# Fitting a nanobody to a WD40 repeat surface

The surface covered by the starting nanobody consisted mostly of β-strands rich in aromatic and aliphatic side chains. It belonged to the target, a WD40 repeat domain-containing protein from a Candidatus Poseidoniales archaeon. All structures and outcomes below were computed from a structural model, and remain plausible but untested predictions.

Target sequence, possibly one domain of the protein: MVSVAISTDGEYIAAGSRDQKIYLFNKNSSTPLWNYFTGRLVWTVSISADGEYIAAGSYDDKVYLFGKDSSTPLWSYTTGSDVISVAISANG

Starting binder: QVQLQESGGGLVQPGGSLRLSCAASGRTSSDSAYSWFRQAPGKEREFVAVAFFKYGVSFYADSVQGRFTVSRDDAKNTVYLQMNSLKPEDTAVYYCAIMQRLPSGGTETYWGQGTQVTVSA

Here is the predicted structure of the unmutated complex.
């Protein structure tokens, strides 16, 4: 797991992973509610306080938005550049 | 159709702060995503921040995490980028963008014309 986010009530856990997937878990199970394959490392996730929405950034140059009930993104947005390569360039 | 106008750029010393504004005119959707990008001379445009205000989620490029904050004033239909602890590497033209969902299931993105931020002694 590269990034983890937990809803305020502790019921939902979003995770970004080195296996190139975005995961959503319920707190009571190690089996994901769903996952989504991006094809590149998922470096960050964010979850709304009520657990209803998940956002994630991936090295596929996209930002994703999901509702908690589906692995089909509500939105995807292409940035046109690699977000992590930008961070490496700024530091290096 | 949405039109965007950035303002608030300028010259600032390292360690200083600026707040950029992005005033939107035209029809904006409550589920729009608001983002900031920047482009330094001779470099590709790079992601800075995105906020989904309706959904309560946002995130930032690693290089600005903890220093920059996106916020919105709905009464003015204006989004802000608060930039603190500025560094020379933050020197760039900053662009705002609004992404809106189309009824057909795709997205449409509107870009501002940019505002210059220069960080130097």
């Amino acid at each position: 797991m590269v990034s983890v986010a937990i809803s305020t009530d502790g019921e939902y856990i979003a995770a970004g992973s080195r296996d190139q997937k975005i995961y959503l878990f319920n707190k009571n199970s190690s089996t994901p509610l769903w996952n989504y394959f991006t094809g590149r490392l998922v470096w960050t996730v964010s979850i709304s306080a009520d657990g209803e929405y998940i956002a994630a950034g991936s090295y596929d140059d996209k930002v994703y938005l999901f509702g908690k009930d589906s692995s089909t993104p509500l939105w995807s947005y292409t940035t046109g550049s690699d977000v992590i390569s930008v961070a490496i360039s700024a530091n290096g | 159709q949405v039109q965007l106008q950035e303002s608030g750029g300028g010259l600032v010393q390292p360690g200083g702060s600026l707040r950029l504004s992005c005033a939107a005119s035209g029809r904006t959707s409550s589920d729009s995503a608001y983002s900031w990008f920047r482009q330094a001379p001779g470099k590709e445009r790079e992601f800075v921040a995105v906020a989904f205000f309706k959904y309560g989620v946002s995130f930032y490029a690693d290089s600005v995490q903890g220093r920059f904050t996106v916020s919105r004033d709905d009464a003015k239909n204006t989004v802000y980028l608060q930039m603190n602890s500025l560094k020379p590497e933050d020197t760039a033209v900053y662009y705002c963008a609004i992404m809106q969902r189309l009824p057909s299931g795709g997205t449409e993105t509107y870009w501002g014309q940019g505002t210059q931020v220069t960080v130097s002694a």

Residues are numbered sequentially along each chain, not by an antibody scheme. Each mutant was made from the best binder so far, called the template, and compared with it. Initially, the binder's CDR2 loop lay against target residues including Tyr53, Val63 and Leu65, while CDR3 covered target Trp75 and Tyr77.

1. Arginine in place of Ser104 left the ranking about the same. Neither residue at this CDR3 position held a steady contact with the target. The binder shifted and gained contacts elsewhere, including one between its Phe52 and target Tyr77, but the starting design remained the template.

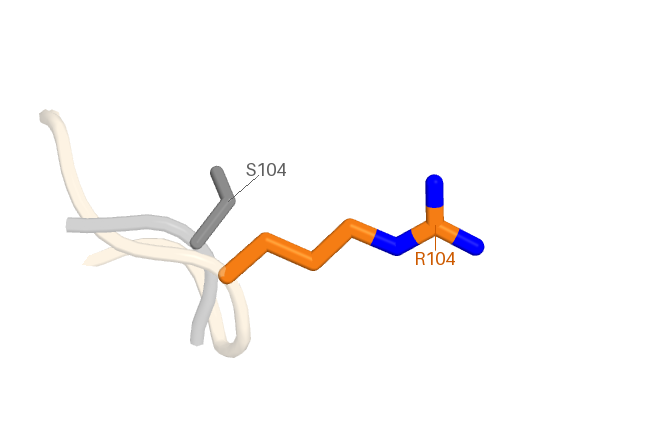
Arginine in place of Ser104, with the old binder overlaid on the new pose, the old side chain gray, the new one orange, and target residues, blue in other close-ups, too distant to draw. These views use one predicted model apiece and draw its polar contacts as dashes; the text goes by what most predictions agree on, which may be fewer bonds.

2. Glutamate in place of Thr107 was predicted to strengthen binding, and this mutant became the template. The CDR3 threonine had rested against target Trp75, whereas glutamate only grazed target Ser76. The binder moved, its Ser35 gaining a hydrogen bond to target Tyr77 and its Tyr55 reaching target Leu74, while some other CDR2 contacts were lost. The benefit may have come from this repositioning.

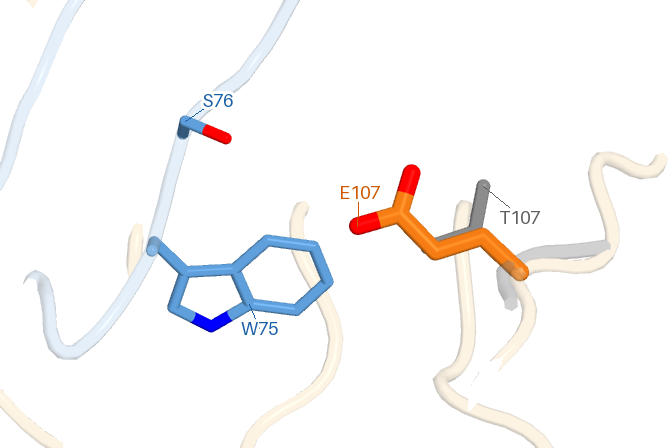
Glutamate in place of Thr107 near target Trp75 and Ser76, with the old binder overlaid on the new pose.

3. With proline in place of Val57, predicted affinity was far lower. The CDR2 valine had nestled against target Leu65 and Ile88, and the mutant could not be placed reliably. Proline restricts the backbone and lacks an amide hydrogen, so it may have distorted this segment.

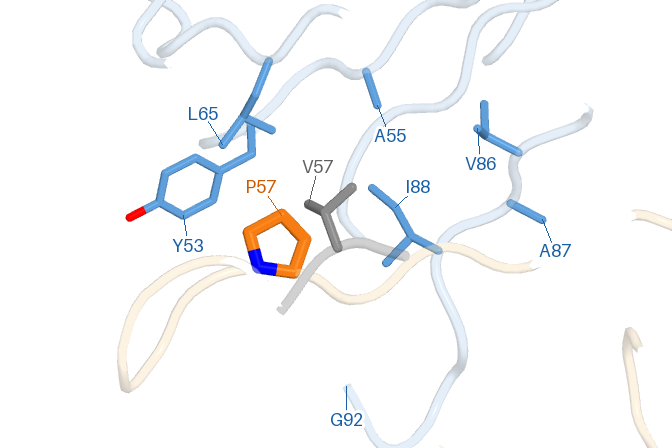
Proline in place of Val57, among target residues including Tyr53, Leu65 and Ile88.

4. Tyrosine in place of Ser32 ranked higher and was carried forward. Both residues at this CDR1 position merely brushed target Trp75, so the contacts did not explain the gain.

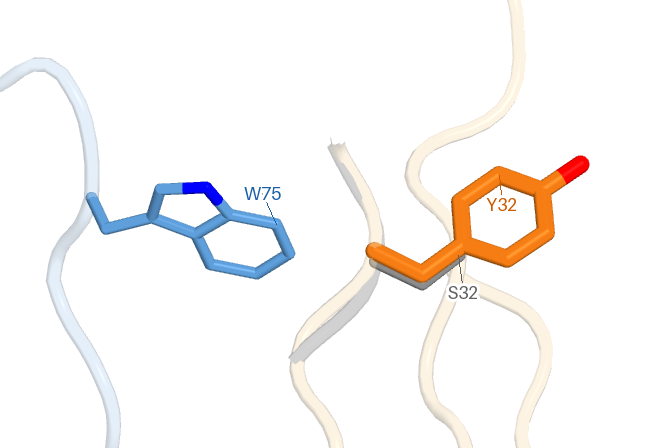
Tyrosine in place of Ser32, beside target Trp75.

5. Glutamate in place of Ser35 was expected to hurt binding greatly. Like the CDR1 serine, it hydrogen-bonded to target Tyr77. It also pressed against that residue, and binder Asp31 gained contacts with target Trp75. The cost of accommodating a longer, charged side chain probably outweighed these additions.

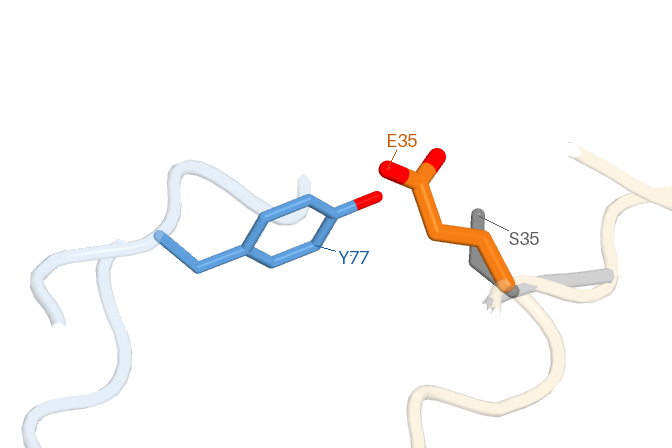
Glutamate in place of Ser35, beside target Tyr77.

6. Glutamine in place of Val50 ranked far lower. Valine had given target Tyr77 a compact, nonpolar partner in CDR2, and no dependable binding arrangement emerged for the mutant. A longer, polar side chain apparently fitted poorly there.

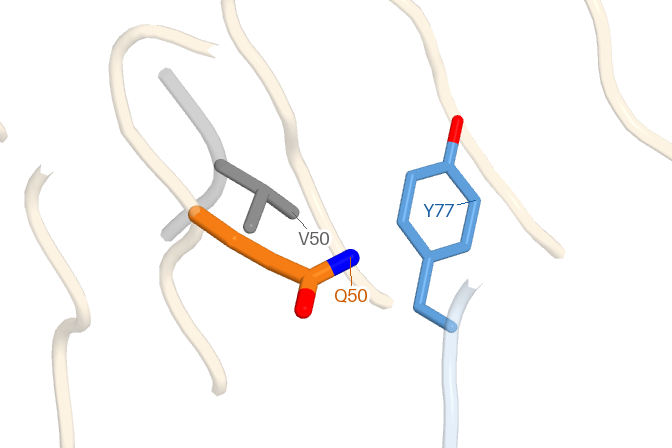
Glutamine in place of Val50, beside target Tyr77.

7. Histidine in place of Tyr32, together with aspartate in place of Phe59, was predicted to weaken binding sharply. Binder position 32 still only skimmed target Trp75. In CDR2, phenylalanine had covered target Ala55, Val63, Ile84 and Val86, whereas aspartate hydrogen-bonded to target Thr44 and the backbone of target Gly57 as the binder shifted. Lost hydrophobic packing was the likelier cause, although neither substitution was tested alone.

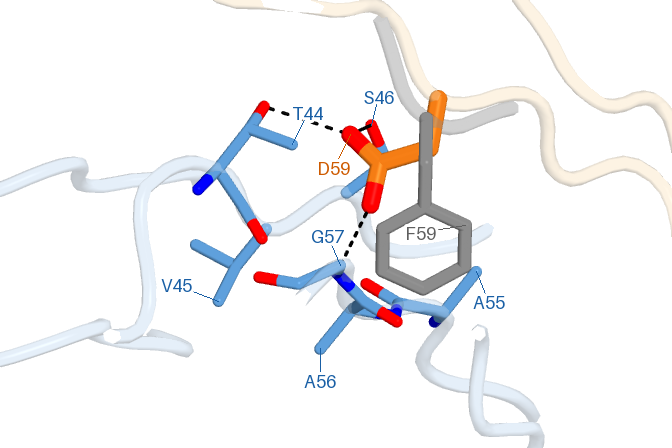
Aspartate in place of Phe59 near target residues including Thr44, Ala55 and Gly57, with the old binder overlaid on the new pose.

8. Histidine in place of Tyr55 gave much lower predicted affinity. Both rings at this CDR2 position touched target Tyr53, Leu65 and Leu74, so the contacts alone offered no explanation. The smaller, more polar imidazole may have covered this hydrophobic patch less well.

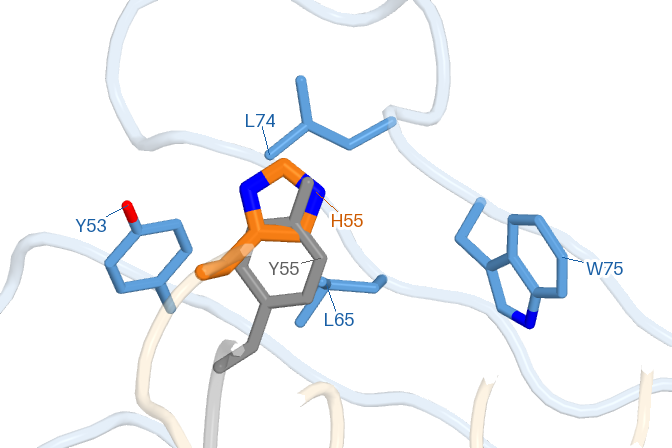
Histidine in place of Tyr55, with target Tyr53, Leu65, Leu74 and Trp75.

9. Alanine in place of Tyr32 and lysine in place of Met99 were together expected to help, and both entered the template. Alanine kept the marginal contact with target Trp75, and the CDR3 lysine, like methionine, lay against target Trp75 and Tyr77. The backbone of binder Asp31 gained a hydrogen bond to that tryptophan. Lysine can offer aromatic rings both a hydrocarbon chain and a favorable positive charge, but its contribution was not isolated.

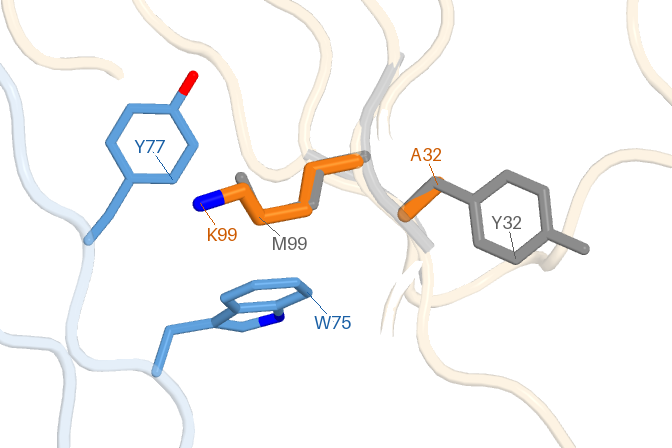
Alanine in place of Tyr32 and lysine in place of Met99, with target Trp75 and Tyr77.

10. On this template, arginine in place of Ser104 made no appreciable difference to predicted affinity and was not kept. Neither side chain engaged the target consistently.

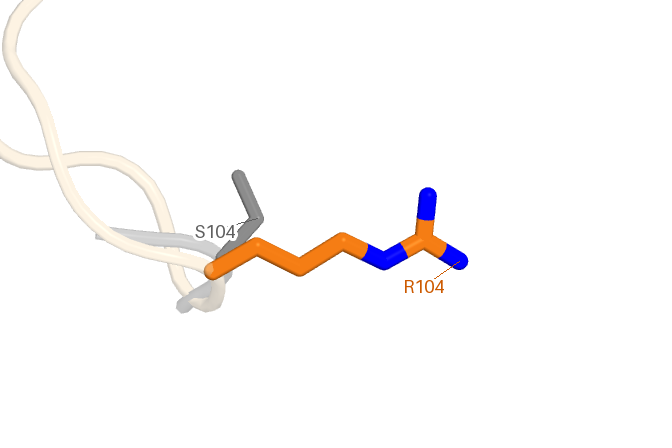
Arginine in place of Ser104, with no target residue near enough to draw.

11. The mutant with methionine in place of Ser58 and arginine in place of Gln100 ranked higher and became the template. In CDR2, position 58 retained its backbone hydrogen bond with target Ala87, while in CDR3, position 100 had no lasting contact before or after. The backbone bond from binder Asp31 to target Trp75 disappeared. These contacts did not account for the improvement, and neither substitution could be credited separately.

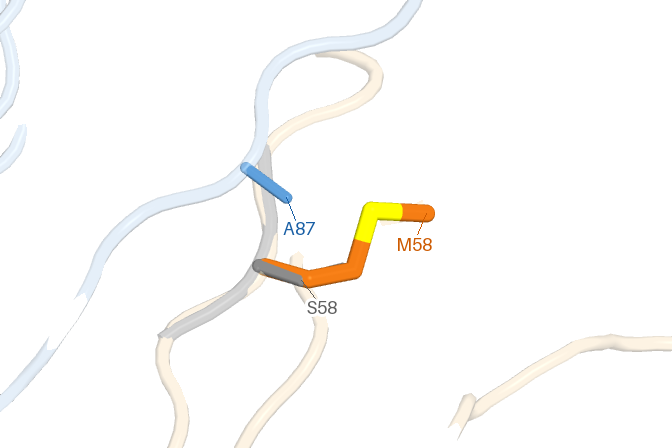
Methionine in place of Ser58, beside target Ala87.

12. Tryptophan in place of Ala33 was predicted to weaken binding severely. The CDR1 alanine had fitted against target Trp75 and Tyr77, and the mutant yielded no convincing complex. A space suited to a methyl group probably could not hold an indole.

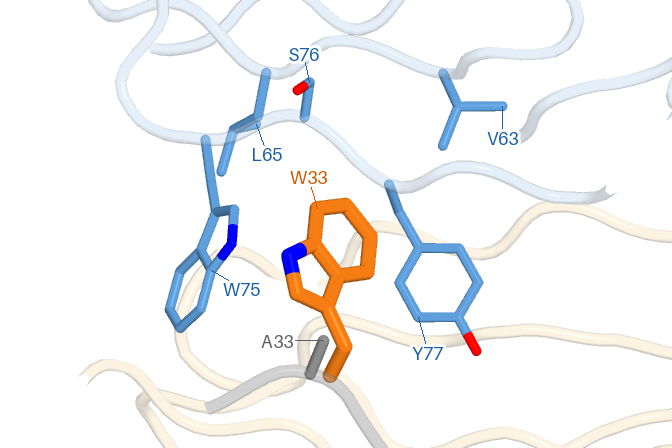
Tryptophan in place of Ala33, among target residues including Trp75 and Tyr77.

13. With leucine in place of Lys54, predicted affinity was essentially unchanged, and the template stood. Although it lay in CDR2 beside binder Tyr55, this position made no stable target contact with either side chain.

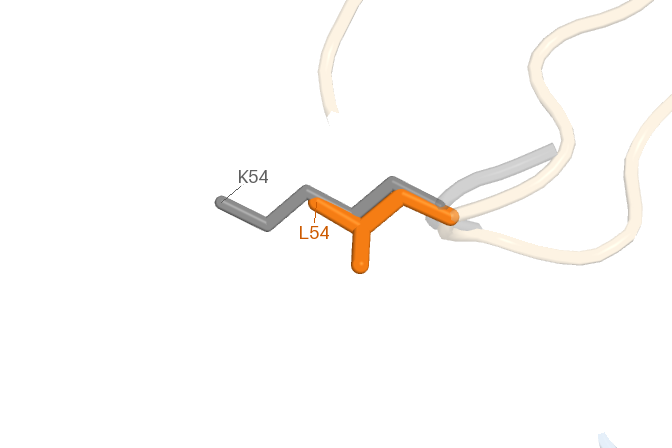
Leucine in place of Lys54, with no target residue near enough to draw.

14. Leucine in place of both Ser35 and Phe52 ranked far lower. Binder Leu35 touched target Tyr77 but could not supply serine's hydrogen bond. In CDR2, Leu52 kept phenylalanine's contacts with target Leu65 and Trp75 but lost target Tyr77, as did binder Ala33 and Val50. Binder Asp31 also lost a hydrogen bond to target Trp75. Either substitution, or both, may have loosened the fit around these two rings.

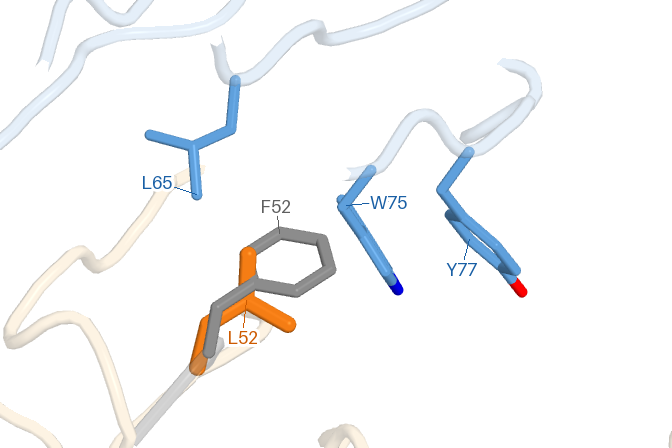
Leucine in place of Phe52, with target Leu65, Trp75 and Tyr77.

15. Arginine in place of Ser104 again ranked about level with the template and was not adopted. As before, neither residue found a steady partner on the target.

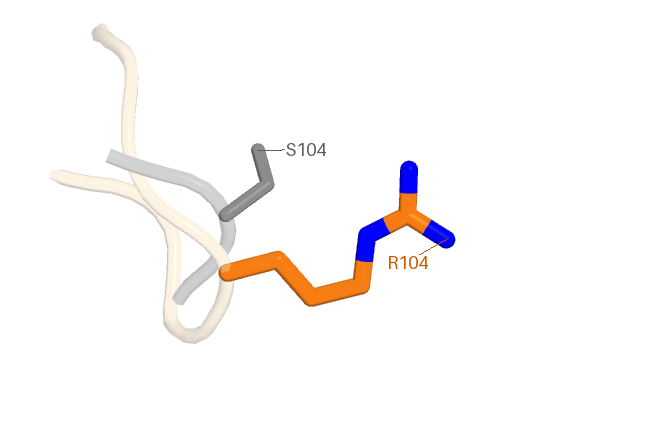
Arginine in place of Ser104, with the target too distant to draw.

16. Leucine in place of both Ser29 and Lys54 was expected neither to help nor to hurt, so the template was retained. These CDR1 and CDR2 positions lacked persistent target contacts before and after substitution.

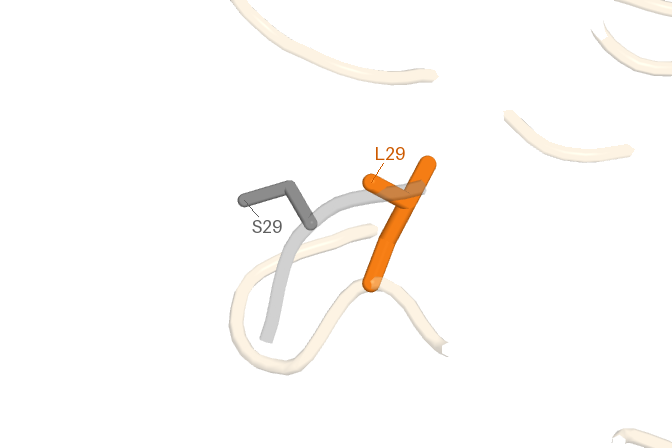
Leucine in place of Ser29, with no target residue near enough to draw.

The best design was mutant 11, which carried Ala32, Met58, Lys99, Arg100 and Glu107. It ranked far higher than the starting binder, and its interface was predicted with confidence.

Final binder: QVQLQESGGGLVQPGGSLRLSCAASGRTSSDAAYSWFRQAPGKEREFVAVAFFKYGVMFYADSVQGRFTVSRDDAKNTVYLQMNSLKPEDTAVYYCAIKRRLPSGGEETYWGQGTQVTVSA

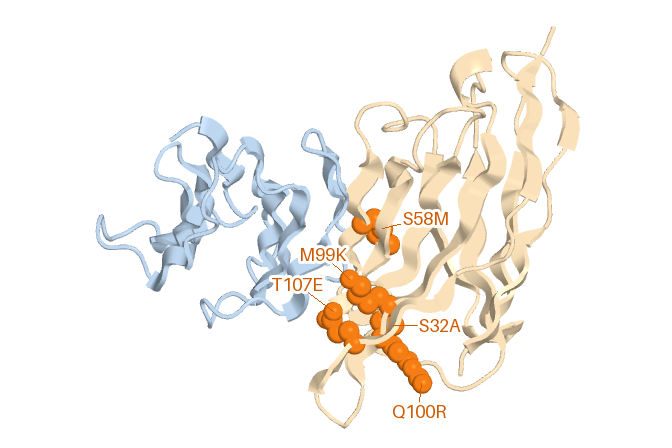
The final complex, with the target pale blue, the binder pale orange and side chains that differ from the start shown as orange spheres.

Overall, the predictions favored a close fit around target Trp75 and Tyr77. The binder supplied a small Ala33, a short hydrogen-bonding Ser35, nonpolar Val50 and aromatic Phe52, with Asp31, Lys99 and Arg101 alongside. Glutamate was preferred to threonine at binder position 107, despite little direct contact.

Along the neighboring hydrophobic surface, the predictions favored tyrosine at binder position 55, valine at 57 and probably phenylalanine at 59. Binder Gly56, Met58, Tyr60 and Asp62 formed backbone hydrogen bonds with target Ser89, Ala87, Ser85 and Val83, respectively, in the manner of paired β-strands. The changes to avoid were proline within this stretch, bulk at binder positions 33 and 35, and more polar replacements at 50, 55 and probably 59. Substitutions at binder positions 29, 54 and 104, which had no steady hold on the target, offered no predicted advantage.